# Designing a nanobody against a ROK family protein

The surface this nanobody covers consists of one face of a helix, the loop after it and a neighbouring strand. It belongs to a ROK family protein from Candidatus Minimicrobia, and the sequence may be just one domain of that protein.

Target sequence: MIITVDTGGTKTLVASFDEEKNPKHIIKFPTPKNVNQYIQRVADQIHLIANDKPIDAISVALPGVVKDGVAVWCQNFGWNNQPIRELFSEHFPIATNIYRQ

Starting nanobody: EVQLQESGGGLVQAGGSLRLSCAASGRTSSTKAMGWFRQAPGKEREFVAEIILSGGRTYYADSVKGRFTISRDNAKNTVYLQMNSLKPEDTAVYYCAALAGSDELEWYWGQGTQVTVSS

Residues are numbered sequentially along each chain, without an antibody numbering scheme. The target's helix presents Q40, R41, D44 and L48, its loop N51 and K53, and its strand K24, H25 and I27. The binder's CDR2 loop and nearby framework meet the early part of the helix, while CDR3 reaches the loop and strand.

All structures and binding effects here are computed predictions, with no experimental measurements behind them. Each design is compared with its parent, the best design so far. Mutations are always in the binder.

## S to G at position 54, G to N at 55, D to R at 103, W to I at 107

The binder's S54 and G55 in CDR2 make no steady contact. In CDR3, D103 holds the target's K53 through a salt bridge and a backbone hydrogen bond, and W107 rests against the target's I27. What follows from changing all four?

Predicted binding is weaker, and the parent stays. The new contacts cannot be modelled reliably. Arginine facing a lysine may be repelled, though the other mutations could also contribute.

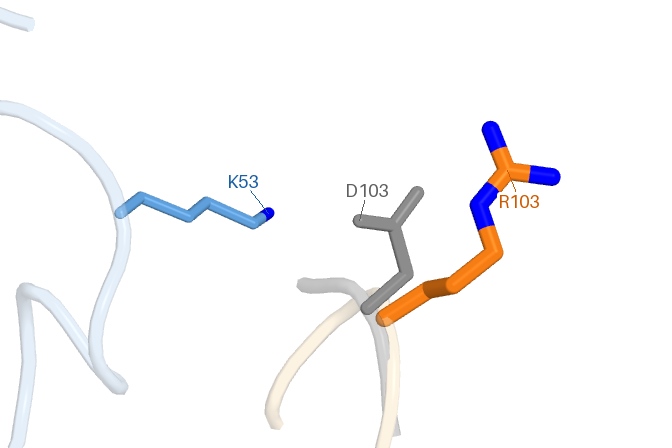
D to R at position 103 beside K53, with the old side chain in gray, the new one in orange and target residues in blue. Each close-up shows one of several predicted models, with close polar atoms joined by dashes; the text counts only contacts that most of the models share.

## E to W at position 50, R to Q at 57, Y to D at 59, D to Y at 103

The binder's E50, R57 and D103 form salt bridges with the target's R41, D44 and K53, respectively. Its Y59 lies against R41 and D44 and hydrogen-bonds to D44. Can different side chains take over?

This set is predicted to diminish binding greatly and is dropped. No dependable pose emerges. Losing complementary charges while placing an acid near the target's D44 is a plausible cause.

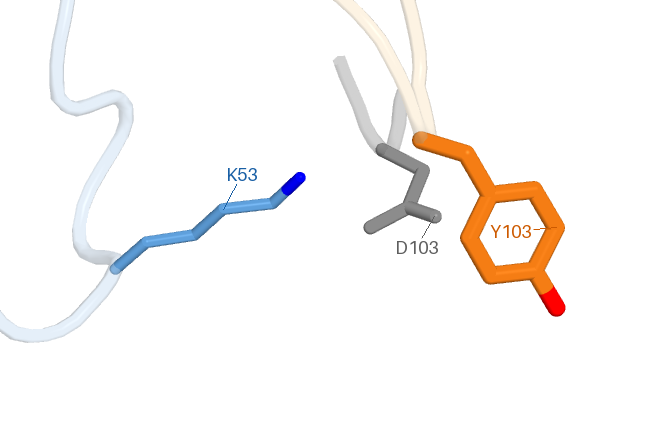
D to Y at position 103 near the target's K53, with the variant laid onto the parent's pose.

## K to Y at position 32, R to K at 57, D to F at 103, L to F at 105

The binder's K32 in CDR1 only grazes the target's L48 and N51, while R57 and D103 pair with D44 and K53. Its L105 touches the target's N51 and makes a backbone hydrogen bond to H25. How do three aromatic rings and a lysine fare here?

Predicted binding is much weaker, so the parent is kept. The pose is uncertain, but phenylalanine cannot form a salt bridge, and the rings may crowd the target's loop.

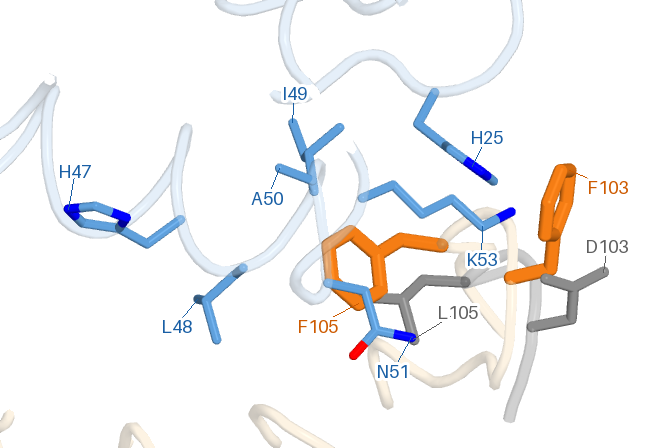
L to F at position 105 and D to F at 103, laid onto the parent's pose near the target's H25, L48, N51 and K53.

## E to D at position 104

The binder's E104 in CDR3 forms a salt bridge with the target's K24. What happens when the acid is one carbon shorter?

Predicted binding is essentially unchanged, and the parent stays. D104 pairs with both K24 and K53, and the binder's Y59 gains a hydrogen bond to the target's Q40 backbone. Extra contacts need not bring a net gain, perhaps because exposed charges are already well served by water.

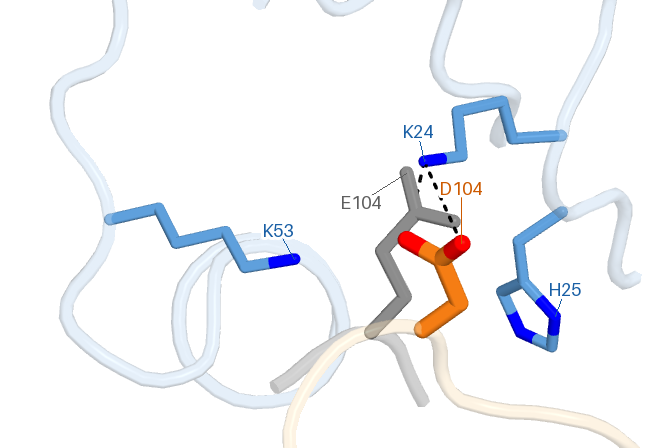
E to D at position 104 with the target's K24, H25 and K53.

## S to F at position 29, A to V at 100, L to I at 105, W to I at 107

The binder's S29 in CDR1 and A100 in CDR3 have no steady partners. Its L105 meets the target's H25 and N51, and W107 meets I27. Does this set of hydrophobic replacements suit the surface?

It is predicted to diminish binding and is left behind. With no trustworthy pose, the cause is unclear. Valine and isoleucine branch close to the backbone, so together they might reshape CDR3.

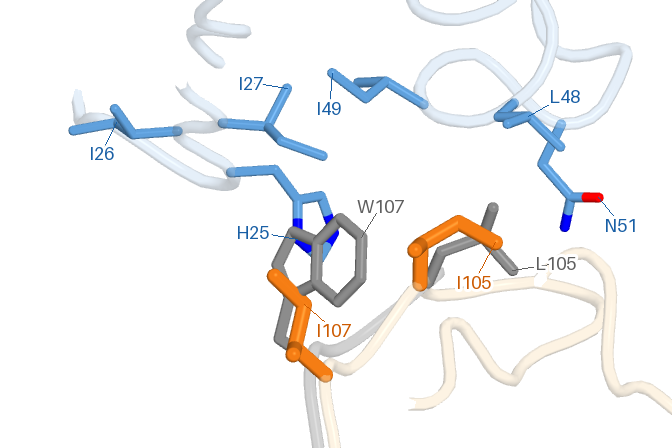
L to I at position 105 and W to I at 107 near the target's H25, I27, L48 and N51.

## Y to F at position 59

The binder's Y59 in CDR2 lies against the target's R41 and D44 and donates a hydrogen bond to D44. Phenylalanine keeps the ring without the hydroxyl. Is the ring enough?

Predicted binding is weaker, and tyrosine stays. Although the variant's placement is uncertain, this single mutation suggests that the hydroxyl matters, probably through its bond to D44.

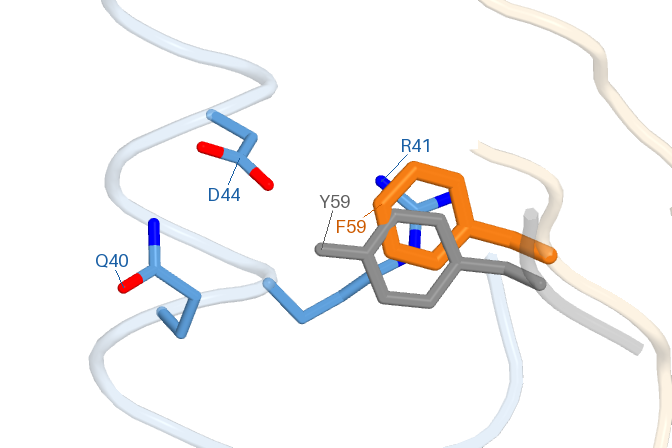
Y to F at position 59 beside the target's Q40, R41 and D44.

## S to Q at position 102

The binder's S102 in CDR3 only brushes the target's N51. What does a longer polar side chain do?

The mutation leaves predicted binding about the same and is not adopted. Glutamine also just skims N51, so this side chain probably faces mostly solvent.

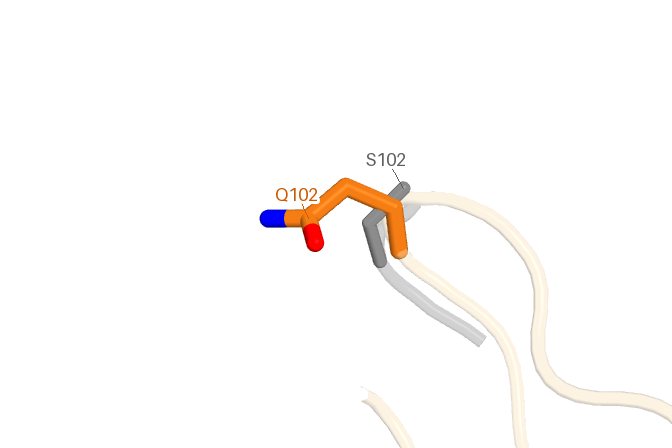
S to Q at position 102, with no target residue close enough to be drawn.

## G to R at position 101

The binder's G101, also in CDR3, makes similarly light contact with the target's N51. Is there room for arginine?

Predicted binding falls sharply, so glycine remains. No reliable pose shows why. The loop may need glycine's small size or its freedom to bend.

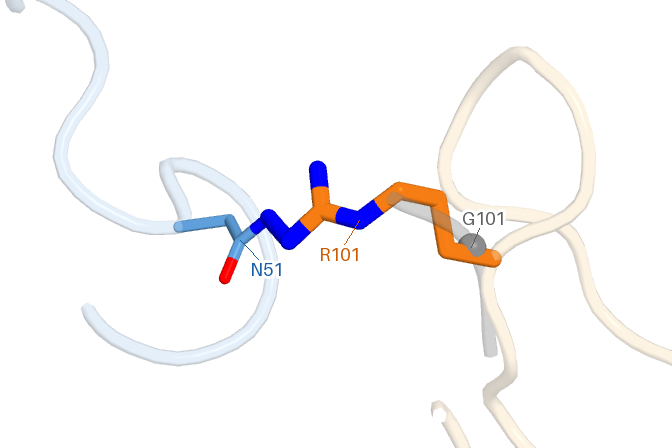
G to R at position 101 near the target's N51.

## A to M at position 33, S to R at 54, R to N at 57, E to D at 104

The binder's A33 in CDR1 touches the target's L48, and S54 has no steady partner. Its R57 lies along the target's Q40 and D44, forming a salt bridge with D44, while E104 pairs with K24. How do these four mutations play out together?

They are predicted to boost binding, and this design becomes the parent. M33 touches L48, R54 reaches the target's H47, and N57 hydrogen-bonds to D44. D104 only grazes the target's K24, H25 and K53.

Elsewhere, the binder's K32 and the backbone of G101 gain hydrogen bonds to the target's N51, and K32 forms a salt bridge with D52. The binder's I52 loses contact with L48, and W107 with I27. A closer hold on the helix end and loop may explain the gain, but no single mutation can be credited.

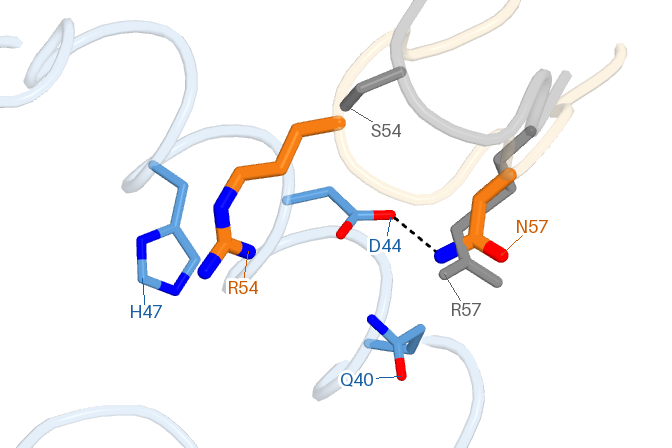
R to N at position 57 and S to R at 54 with the target's Q40, D44 and H47.

## N to D at position 57, S to T at 102, D to S at 104, L to W at 105

In this parent, the binder's N57 hydrogen-bonds to the target's D44, and L105 sits against I49 and N51. The binder's S102 and D104 touch the target only lightly. What comes of moving an acid to CDR2 and adding bulk to CDR3?

Predicted binding is far weaker, and the mutations are discarded. The pose is unresolved. The new D57 may repel the target's D44, and tryptophan may overfill leucine's space.

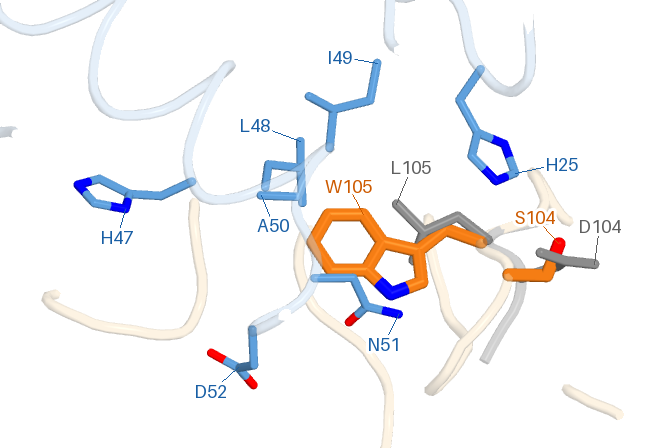
L to W at position 105 and D to S at 104, laid onto the parent's pose near the target's H25, I49 and N51.

## Y to K at position 59

The binder's Y59 still lies against the target's R41 and hydrogen-bonds to D44. Lysine could, in principle, pair with that acid. Does a charge serve as well as a ring?

The mutation is predicted to diminish binding severely and is not kept. No convincing pose is found. Lysine lacks the flat ring and brings positive charge near R41, so the site probably favors tyrosine's combination of ring and hydroxyl.

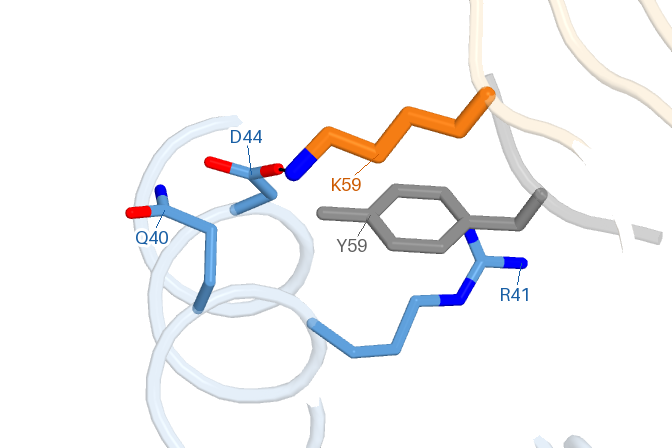
Y to K at position 59 beside the target's Q40, R41 and D44.

## L to I at position 99

The binder's L99 in CDR3 nestles against the target's I27 and L48. Isoleucine has the same atoms with the branch moved toward the backbone. Does that matter?

Predicted binding is much stronger, and this design becomes the parent. I99 keeps the contact with L48 but loses the one with I27, so its own contacts do not explain the gain. Its branching may steady CDR3 in a shape that suits the target.

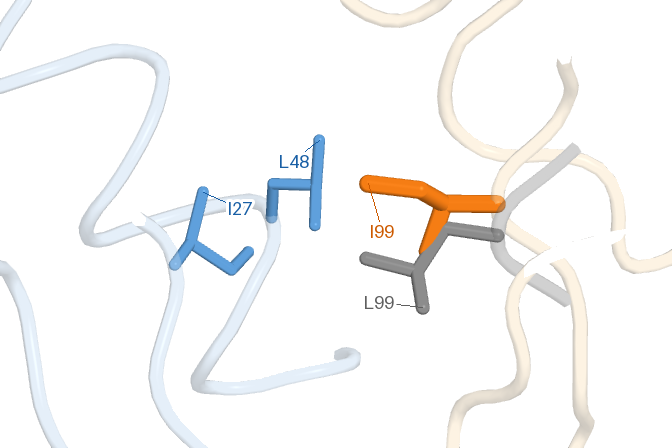
L to I at position 99 with the target's I27 and L48.

## G to T at position 101

The binder's G101 now hydrogen-bonds through its backbone to the target's N51. What does a small polar side chain bring?

Threonine is predicted to diminish binding, and glycine is retained. T101 still hydrogen-bonds to N51, but the binder's K32 and D104 lose their salt bridges with the target's D52 and K24, and L105 no longer rests against N51. As with arginine, a side chain here seems to disturb the loop's fit.

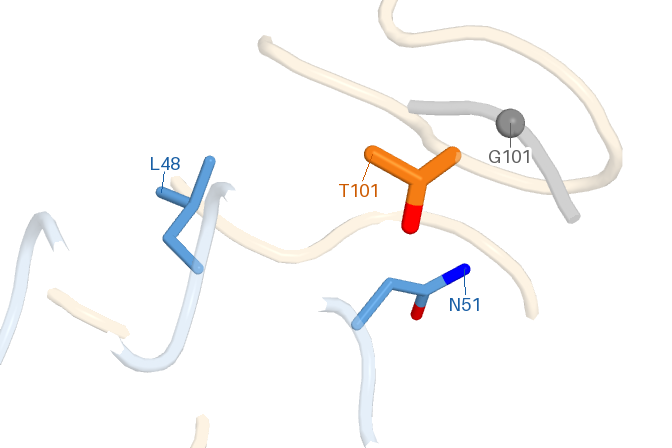
G to T at position 101 near the target's L48 and N51.

## R to G at position 54, G to D at 55, I to L at 99, D to E at 104

The binder's R54 lies against the target's H47 and hydrogen-bonds to it, while G55 has no steady partner. Its I99 touches the target's L48, and D104 pairs with K24 in this parent. How does the interface respond to these four mutations?

Predicted binding drops steeply, and the parent stands. The new contacts are uncertain. Returning to leucine undoes a favorable mutation, and losing the H47 contact may add to the cost.

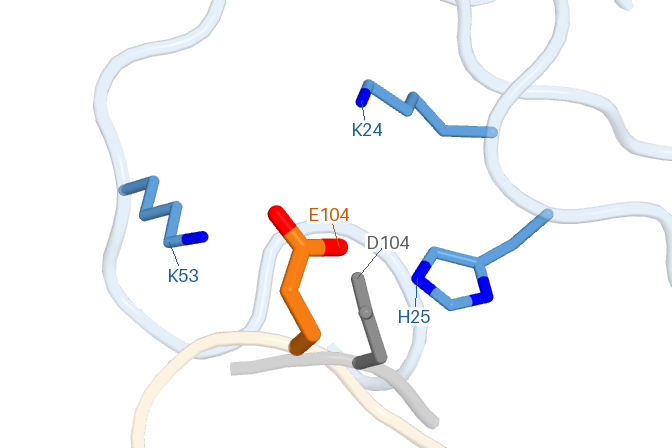
D to E at position 104 with the target's K24, H25 and K53.

## E to T at position 50, R to N at 54, Y to I at 59, L to W at 105

Along the target's helix, the binder's E50 engages R41 and Q45, R54 holds H47, and Y59 meets Q40, R41 and D44. Its L105 fits among the target's H25, L48, I49 and N51. Can smaller residues at the helix combine with a larger one in CDR3?

The combination is predicted to diminish binding greatly and is set aside. It yields no dependable pose. Several polar contacts are probably lost at once, and tryptophan may again be too bulky.

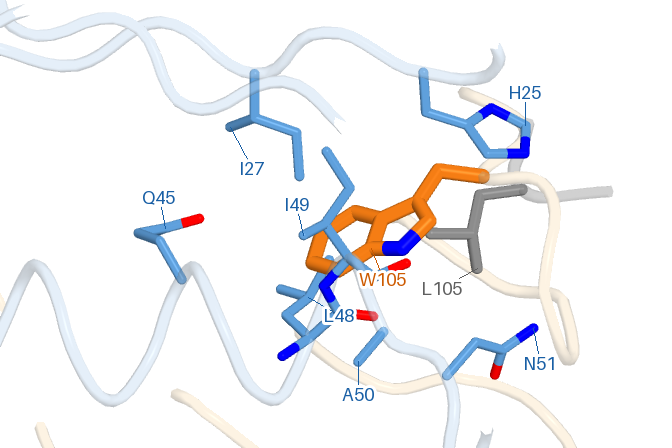
L to W at position 105, laid onto the parent's pose among the target's H25, L48, I49 and N51.

## E to T at position 50

The binder's E50 in CDR2 forms a salt bridge with the target's R41 and a hydrogen bond with Q45. Can threonine substitute when nothing else changes?

Predicted binding is much weaker, so glutamate stays. T50 hardly reaches R41, and the binder's framework residue F47 also loses contact with that arginine. Glutamate's length and charge probably hold R41 where the ring can meet it.

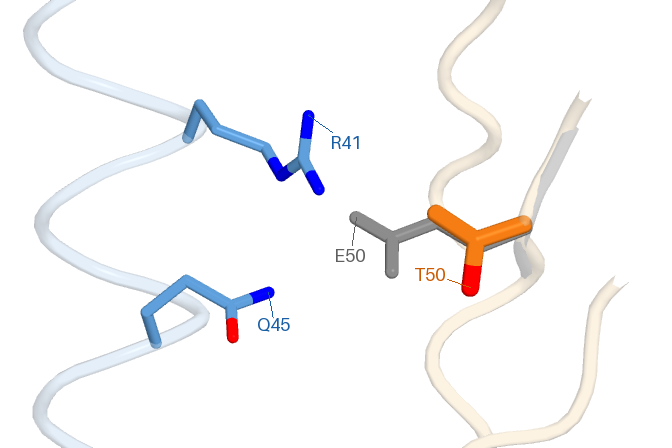
E to T at position 50 with the target's R41 and Q45.

## The resulting design and what the target favors

The best design carries A to M at position 33, S to R at 54, R to N at 57, L to I at 99 and E to D at 104. Its predicted binding is much stronger than the starting nanobody's, and its interface is modelled with confidence.

Final nanobody: EVQLQESGGGLVQAGGSLRLSCAASGRTSSTKMMGWFRQAPGKEREFVAEIILRGGNTYYADSVKGRFTISRDNAKNTVYLQMNSLKPEDTAVYYCAAIAGSDDLEWYWGQGTQVTVSS

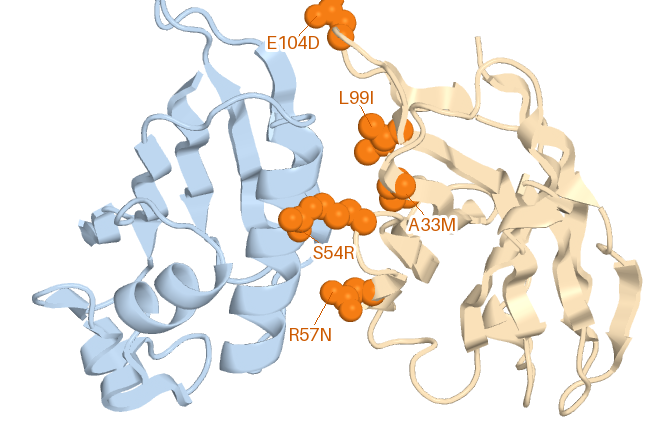
The whole final complex, with the target in pale blue, the binder in pale orange and side chains that differ from the start as orange spheres.

Along the target's helix, the predictions favor a long acid at binder position 50 for R41 and Q45, and tyrosine at 59 for Q40, R41 and D44. Arginine at 54 and asparagine at 57 suit H47 and D44, although they arrive within a group of mutations and their separate value is unknown.

In CDR3, the predictions favor isoleucine at 99 against the target's L48 and glycine at 101 beside N51, with single mutations supporting both. The binder's L105 fills the space between strand and helix, its K32 meets N51 and D52, and D103 bonds through the backbone to N51 and K53. These three are changed only in groups, so the case for them is less direct. Position 104 accepts either acid near the target's K24 in the starting design, where 102 also tolerates glutamine.

The predictions argue against shortening and neutralizing the binder's E50, removing the ring or hydroxyl of Y59, or adding a side chain at 101. More tentatively, they discourage large aromatics at 105, losing the acid at 103, and placing an acid opposite the target's D44.